The target is an NAD(P)-dependent oxidoreductase from Actinomycetota: MEPRRSTVVGVIGLGDIGSGVAGAVGRAGLELVVCDVRPEATAAFPEAEVARGPRELGARCDVMAVAVVTDAQVLDVLDPDSGALSTARPGSAVAVLSTVAPDTVRAVAETARRRHVDVVDCGVSGGQSAAKEGSLVAMVGGEPAVVDRLRPVLESFSSLVVHMGPLGAGIKAKLARNLVQYGSWLAAYEAQVLAEASGIELAKLAEVIRASDEKIGGASRLMFRPTVAPFGPDDHPGLVGAMRSAAELAHKDLGAALELADQLGVSLPLAAMTDDRADALFGLRPDGAAPAERAPGEQGAAT

The starting design is a 78-residue minibinder: MSERLRKFADDVKAFIEDLAENEVPEGVTIEVELDDDDEVSAIINIPPDVERTNRLRRQIGLVEFLVVMHDIIKTDDQ

Structure prediction before any mutation:
């Protein structure tokens, strides 16, 4: 029986996310090789081996996590002639953590396939704090067998690892996750505009909203349907009725906020759009009028 | 109690009971109660040997959403 050797994990790019990933990999007891063009970044990991460049990292590592910034940087560090794929061993794997276009991931995977190197995309959420703690949320795209093989490495820096689908699905899920983030921040901004114009101290409003969110949850609470298509005649009438009641409350509350905004001379364009779209938000058709039967993937404008 | 709150509670109870009887996997139970104070509560039991499919996760999330929405509507009506 041959002795097993531990997996060698390389991390290319030691910015906010990559440095946290490297730290977590090391704390998990995996053999770590780090690579960054900045000497101060690699100097922060005195217990790790330092690769002088992507080629050396490719020669050394079984799994390579790529956490550089841009599409061009991903392609450069993984270049089949000058980057890590020039030296990567057959059977090794690449996890692309960088938020890049799906086409960039496909290009990397095609090049890697010629070298018998597997590729997953690994969108992460939780920010620098979660990265430092090894508690990122990882959204992974790739072949199931590859994702399963990489799971121990992915779990070394993540508290949750979800296989989202084929290659590219992890990055796409990350983009969808970020829509919720920035959309909810715009909602919070408009709440602050209204509150400030009303003479409410913003720190007090923030305390209230944080406490309320702990009880009722945030935007993800509405994410229970398998589709965004409107309810149809085969859906349970109690469910549709409950959603209609929720939409009526939303219209009442948004209407009151928009009336106050008008009285105070402030503009709440997201709130107005939310009121216009509230029936669609809850899967309803406005008063049973026009169905939301546009092309698949097209967003309806029903009110 | 308002007409909206009563309608919502009736709709939710009917839906959750139908879901529990006709849609959930064998072994999963959902107990929904509407008590004398018009409080809606639900208790979901998932045996460890039942696979937690995406459909089941959706059903759980939906029940939990409806309970929270009842609390929101009740507070608004008071």
């Amino acid at each position: 029986m041959e002795p097993r050797r531990s997996t060698v994990v390389g991390v290319i790019g030691l910015g906010d996310i990559g440095s946290g990933v490297a730290g977590a990999v090391g704390r998990a007891g995996l053999e770590l090789v780090v690579c960054d063009v900045r000497p101060e970044a690699t100097a922060a990991f005195p217990e790790a081996e330092v690769a002088r460049g992507p080629r050396e990292l490719g020669a050394r590592c079984d799994v390579m996590a790529v956490a550089v910034v841009t599409d061009a940087q991903v392609l450069d560090v993984l270049d089949p002639d000058s980057g890590a794929l020039s030296t990567a061993r057959p059977g090794s794997a690449v996890a692309v953590l960088s938020t890049v276009a799906p086409d960039t991931v496909r290009a990397v995977a095609e090049t890697a396939r010629r070298r018998h190197v597997d590729v997953v995309d690994c969108g992460v959420s939780g920010g620098q704090s979660a990265a430092k703690e090894g508690s990122l949320v990882a959204m992974v795209g790739g072949e199931p067998a590859v994702v399963d093989r990489l799971r121990p490495v992915l779990e070394s820096f993540s508290s949750l690892v979800v296989h989202m689908g084929p290659l590219g699905a992890g990055i796409k899920a990350k983009l969808a996750r970020n829509l919720v983030q920035y959309g909810s921040w715009l909602a919070a901004y408009e709440a602050q505009v209204l509150a400030e114009a009303s003479g409410i101290e913003l720190a007090k409003l923030a305390e209230v909203i944080r406490a309320s969110d702990e009880k009722i949850g945030g935007a993800s609470r509405l994410m229970f349907r398998p589709t965004v298509a409107p309810f149809g005649p085969d859906d349970h009438p109690g469910l549709v009725g409950a959603m209609r009641s929720a939409a009526e409350l939303a219209h009442k509350d948004l209407g009151a906020a928009l009336e106050l905004a008008d009285q105070l001379g402030v503009s709440l364009p997201l709130a107005a759009m939310t009121d216009d779209r509230a029936d669609a938000l809850f899967g309803l058709r406005p008063d049973g009028a026009a169905p939301a039967e546009r092309a698949p993937g097209e967003q309806g404008a029903a009110t | 109690m308002s007409e909206r709150l009563r309608k919502f509670a009736d709709d939710v109870k009917a839906f959750i009971e139908d879901l529990a009887e006709n849609e959930v996997p064998e072994g999963v139970t959902i107990e929904v109660e509407l008590d004398d104070d018009d409080e809606v509560s639900a208790i979901i039991n998932i045996p460890p040997d039942v696979e937690r499919t995406n459909r089941l996760r959706r059903q759980i999330g939906l029940v939990e959403f409806l309970v929270v929405m009842h609390d929101i509507i009740k507070t608004d009506d008071q």

The site consists of helices and loops between target residues 216 and 282, so every residue below numbered above 200 is the target's, and the rest are the binder's. Leu222, Phe224, Leu239 and Met243 offer a nonpolar surface, while Glu248, Lys252 and Asp253 place charges around Leu249. Two binder helices lie across this site. All structures and outcomes here are computed, and none is a laboratory measurement.

## Leu62Glu

The starting design is our first running best. Its Leu62, on the second helix, touches Phe224 and Leu239. Which way does affinity move with Leu62Glu?

Prediction: Nowhere; it stays about where it is.

Glutamate keeps the Phe224 contact but loses Leu239, and the binder's Arg58 leaves Phe224 and Arg225. Those contacts seem dispensable, but with nothing gained, the running best stands.

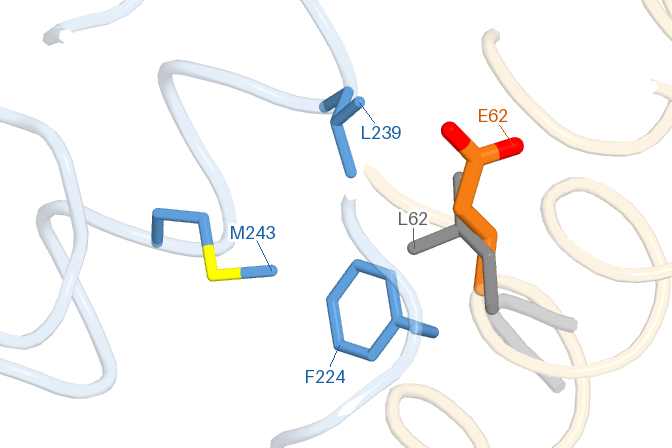
Leu62Glu, with the old side chain gray, the new one orange, and target residues Phe224, Leu239 and Met243 blue. Here and below, any dashes link polar atoms that lie close in one sampled model; the text counts only contacts that most of the models share.

## Leu62Arg

The next mutant puts a positive charge in the same place, by Phe224 and Leu239. If our budget covers only mutants that improve binding, does Leu62Arg qualify?

Prediction: It doesn't; binding goes down.

The binder cannot be placed reliably on the target. Since glutamate is tolerated, the trouble may be arginine's length, or its positive charge near Arg225. Leucine stays.

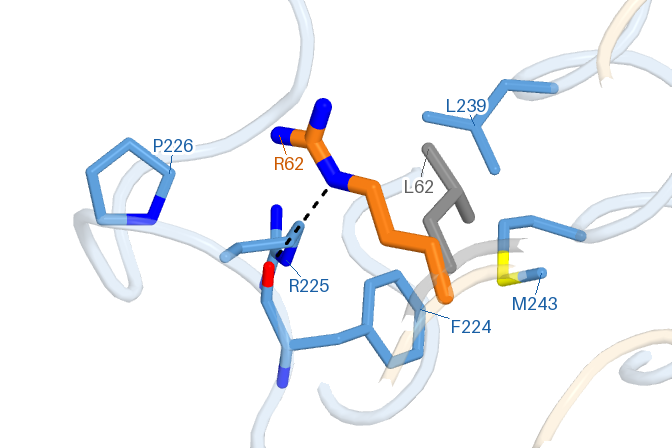
Leu62Arg beside target residues Phe224, Arg225, Pro226, Leu239 and Met243.

## Asn45Thr

Asn45 lies on the binder's second strand and has no lasting contact with the target. Does Asn45Thr reduce binding?

Prediction: No, binding holds.

Threonine also stays out of the interface, which probably explains the flat result. Arg58 loses Arg225 at no apparent cost, and the substitution is not kept.

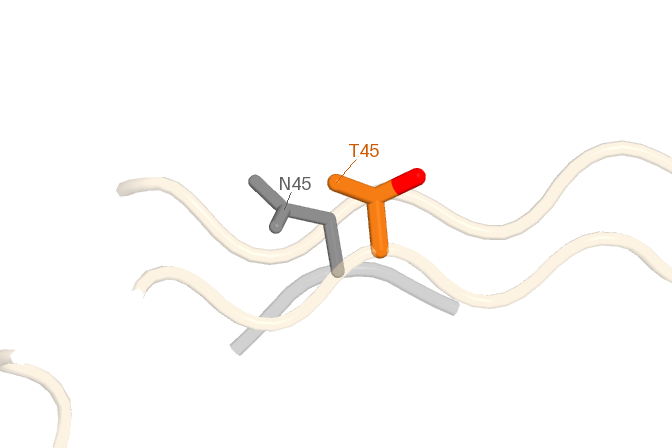
Asn45Thr, with no target residue near enough to be drawn.

## Asp11Tyr and Phe65Ile

Asp11, on the first helix, rests against Gly238 and Gly241. Phe65, on the second, nestles among Arg221, Leu222, Phe224 and Met243. Are Asp11Tyr and Phe65Ile together likely to make the binder stickier?

Prediction: No, likely far less sticky.

No dependable bound arrangement emerges, and both are dropped. Tyrosine may crowd the close approach to the glycines, and isoleucine may underfill the space the ring occupies, but we cannot divide the blame.

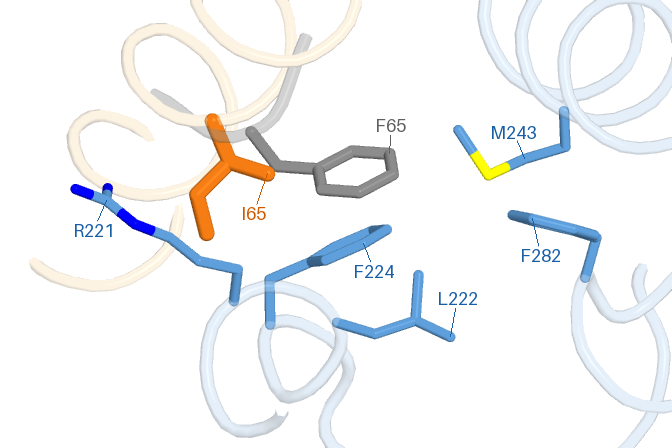
Phe65Ile among target residues Arg221, Leu222, Phe224, Met243 and Phe282.

## Phe65Glu and Ile73His

Phe65 sits in that largely nonpolar pocket, and Ile73, two turns along the helix, touches Leu249. Is binding gained or reduced with Phe65Glu plus Ile73His?

Prediction: Reduced.

The modelled complex is too uncertain for us to read contacts. Both substitutions put polar groups against greasy surfaces, where shedding water is likely costly, and either could be responsible. Neither is kept.

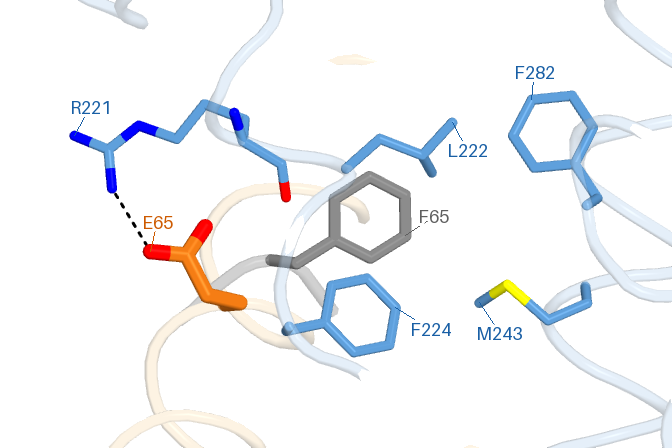
Phe65Glu with target residues Arg221, Leu222, Phe224, Met243 and Phe282.

## Asp11Asn

Now Asp11, over Gly238 and Gly241, loses its charge while keeping its size. Is complex formation favoured or disfavoured by Asp11Asn?

Prediction: Neither; formation is essentially unaffected.

Asparagine touches both glycines and also Ala242, while Arg58 loses Arg225. The negative charge appears unnecessary here, and the running best is unchanged.

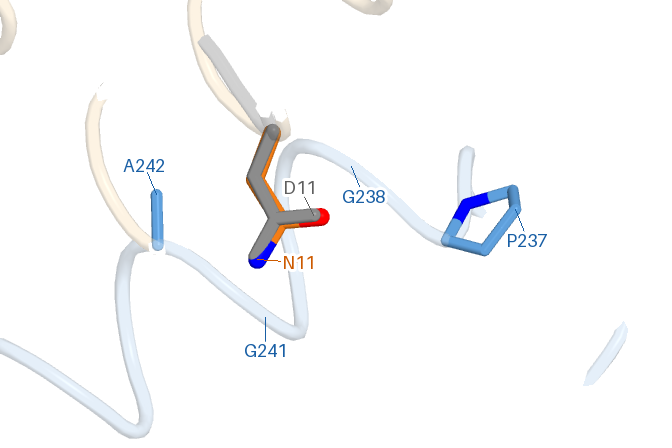
Asp11Asn facing target residues Pro237, Gly238, Gly241 and Ala242.

## Met69Ile

Met69 reaches from the second helix to Ala246. In which direction does affinity move with Met69Ile?

Prediction: Downward.

Without a trustworthy pose, we can only infer why. Methionine is long and flexible, whereas isoleucine branches beside the backbone and may fit poorly against the small alanine, although both are nonpolar. Methionine stays.

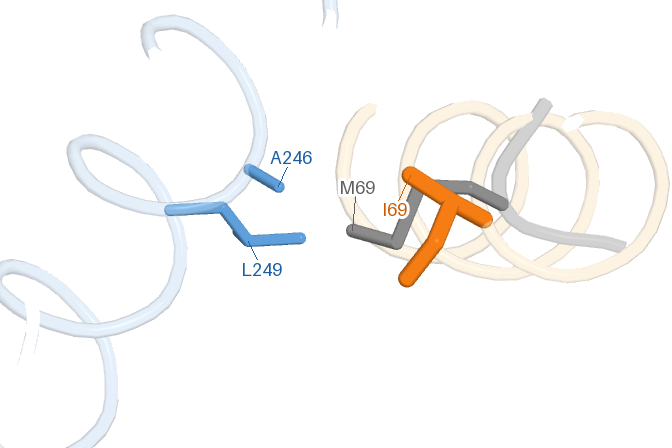
Met69Ile near target residues Ala246 and Leu249.

## Asp76Ser

Asp76, near the end of the second helix, touches Leu249 and forms a salt bridge with Lys252, while lying close to the negative Asp253. With money only for improved binders, does Asp76Ser qualify?

Prediction: It qualifies; binding goes up.

Serine keeps the Leu249 contact and gives up both charge interactions, so relief from repulsion plausibly outweighs the lost bridge. Elsewhere Arg4 reaches Leu249, Asp11 reaches Ala242 and Phe65 reaches Phe282, while Arg58 leaves Arg225. This mutant becomes the running best.

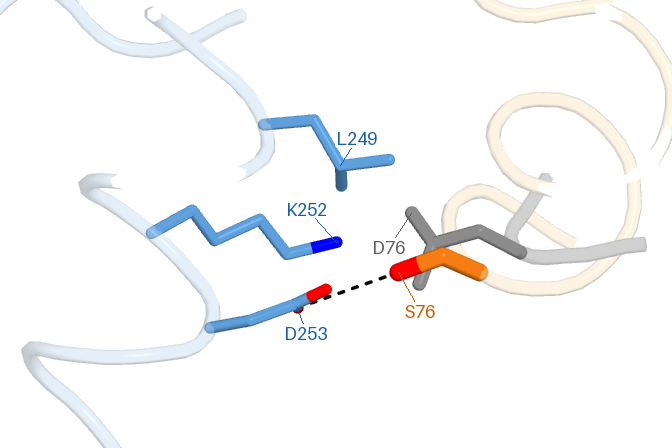
Asp76Ser beside target residues Leu249, Lys252 and Asp253.

## Phe65Arg

Phe65 now touches Phe282 as well as Arg221, Leu222, Phe224 and Met243. Does Phe65Arg reduce binding?

Prediction: Yes, it reduces it sharply.

The binder finds no convincing position on the target. This substitution comes alone, so the loss belongs to position 65. Arginine probably forces a charge into nonpolar surroundings, next to the already positive Arg221. We keep phenylalanine.

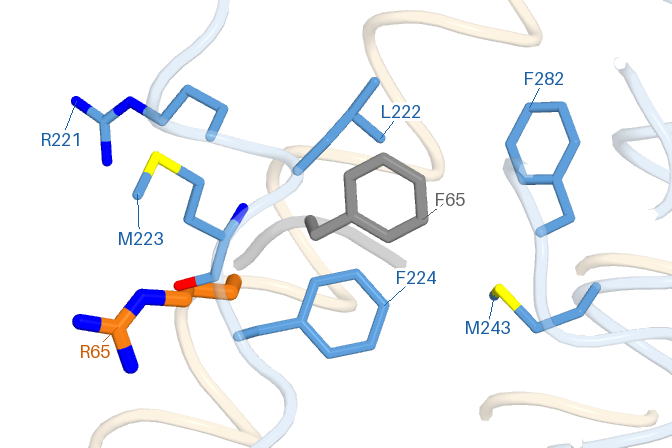
Phe65Arg among target residues Arg221, Leu222, Met223, Phe224, Met243 and Phe282.

## Lys7Arg

Lys7, on the first helix, only grazes Gly241 and Ser245. Is Lys7Arg likely to make the binder stickier?

Prediction: Yes, likely stickier.

Arginine forms a salt bridge with Glu248. The charge is the same as before, so the gain presumably comes from longer reach and a guanidinium group well shaped for pairing with a carboxylate. Arg7 joins Ser76 in the running best.

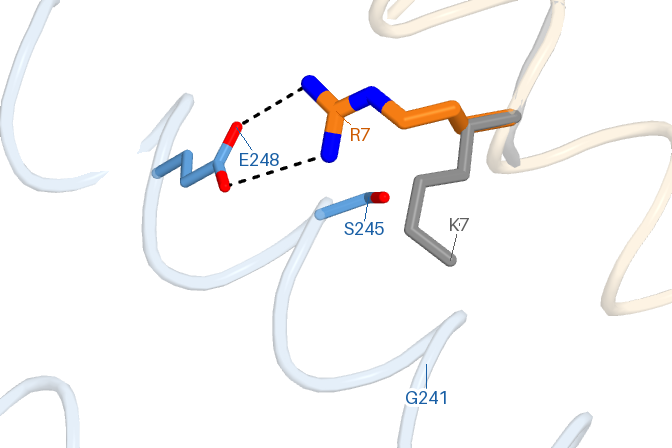
Lys7Arg with target residues Gly241, Ser245 and Glu248.

## Leu62Ala

Leu62 still lies against Phe224 and Leu239. Is binding gained or reduced with Leu62Ala?

Prediction: Gained.

Alanine retains Phe224, and the binder's Leu66 takes over the contact with Leu239. A small side chain may let the helix settle more comfortably. That would fit the earlier mutants, where glutamate, nearer leucine's size, is neutral and the longer arginine does worse. Ala62 is carried forward.

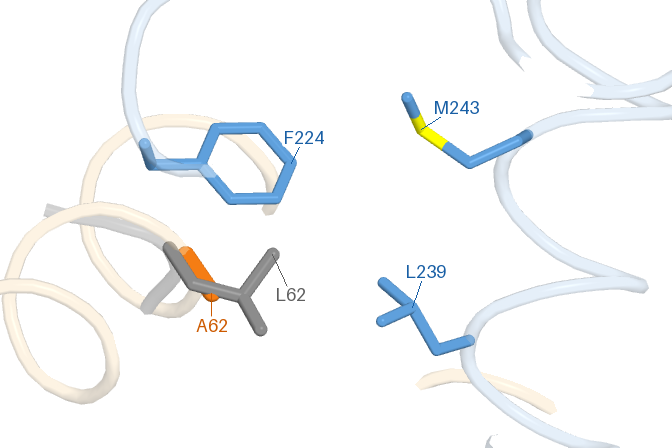
Leu62Ala beside target residues Phe224, Leu239 and Met243.

## Arg4His and Ile73Tyr

In the running best, Arg4 on the first helix and Ile73 on the second both touch Ser245 and Leu249. Arg4 also bridges to Glu248 and lies near the positive Lys252. Is complex formation favoured or disfavoured by Arg4His with Ile73Tyr?

Prediction: Strongly disfavoured.

Histidine makes no persistent contact, and Arg7 loses its bridge too, leaving Glu248 without either arginine. Tyrosine keeps isoleucine's partners, and Phe65 picks up Phe282. The lost bridges are a plausible cause, though tyrosine's bulk could contribute. Both substitutions are dropped.

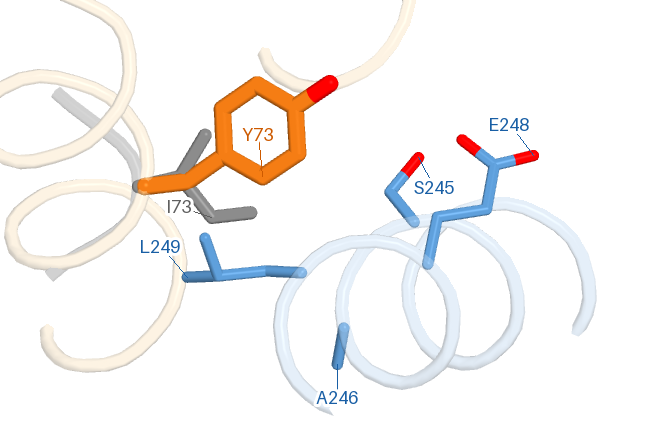
Ile73Tyr facing target residues Ser245, Ala246, Glu248 and Leu249.

## Val12Ala and Val40Leu

Val12, on the first helix, just brushes Gly238 and Ala242. Val40, on the second strand, makes no sustained target contact. Where does affinity go with Val12Ala and Val40Leu?

Prediction: Upward.

Neither position changes its target contacts, so these do not explain the gain. Elsewhere the binder's Glu64 forms a salt bridge with Arg221, and Ile73 leaves Ser245. Repacking inside the binder may shift its helices, but neither substitution can be credited alone. Both enter the running best.

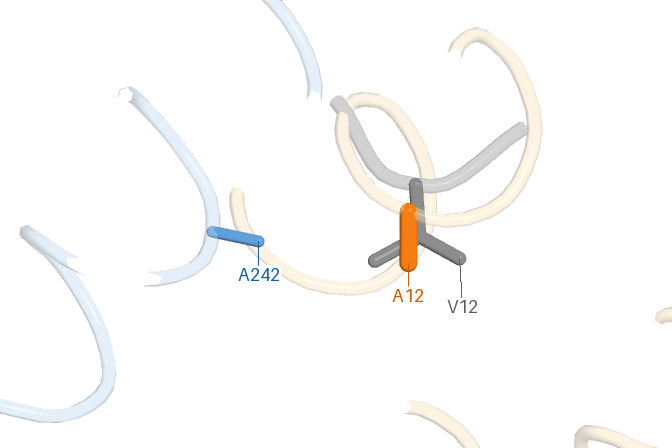
Val12Ala near target residue Ala242.

## Phe65Leu

Phe65 currently contacts Arg221, Leu222, Phe224 and Met243. If only stronger binding earns a place in the budget, does Phe65Leu qualify?

Prediction: It doesn't; binding goes down.

Leucine keeps the other partners but misses Met243, and the bridge from Glu64 to Arg221 disappears, although Arg58 regains Arg225. Being nonpolar is apparently not enough, and the pocket seems to need the ring's size and shape. Phenylalanine stays.

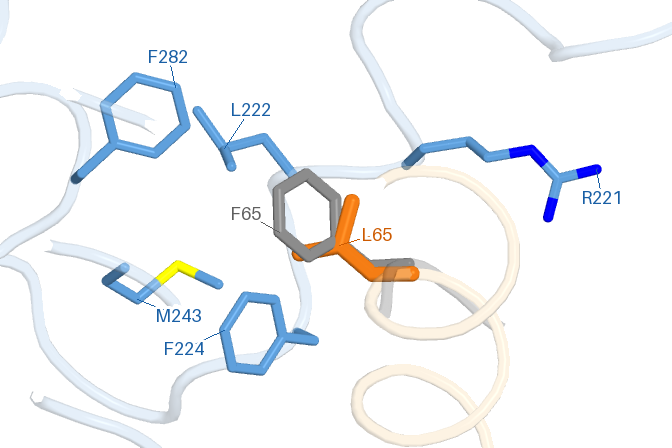
Phe65Leu among target residues Arg221, Leu222, Phe224, Met243 and Phe282.

## What the target wants

The overall best carries Lys7Arg, Val12Ala, Val40Leu, Leu62Ala and Asp76Ser: MSERLRRFADDAKAFIEDLAENEVPEGVTIEVELDDDDELSAIINIPPDVERTNRLRRQIGAVEFLVVMHDIIKTSDQ

Its interface is modelled with confidence, and it is predicted to bind far better than the starting design.

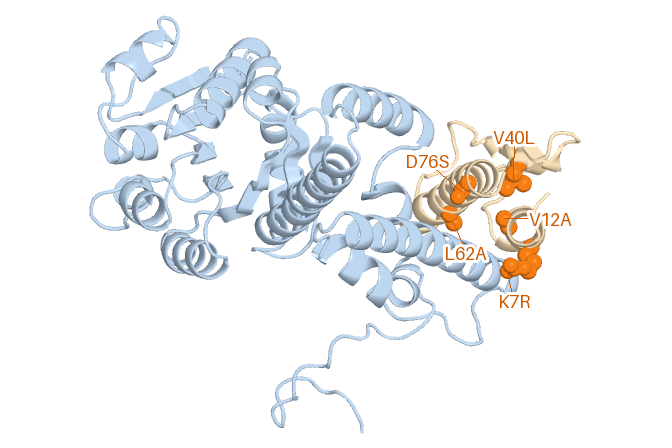
The whole final complex, with the target pale blue, the binder pale orange, and side chains that differ from the start as orange spheres.

The predictions favour a nonpolar centre with a close fit: phenylalanine at binder position 65 in the pocket by Met243, flexible methionine at 69 against Ala246, and small alanine at 62, with Leu66 covering Leu239. Phe8, Phe15 and Ile73 extend this surface, though none is tested alone. Ala12 and Leu40 are favoured as a pair, and position 11 accepts aspartate or asparagine.

Around that centre, they favour polar side chains matched to the target's charges. Arg4 and Arg7 pair with Glu248, and Glu64 with Arg221. Position 76 prefers neutral serine, which in the final model hydrogen-bonds to Asp253 while the binder's Asp77 pairs with Lys252.

They argue against charged or smaller side chains at 65, isoleucine at 69, arginine at 62, an acid at 76 beside Asp253, and changes that leave Glu248 without its partners.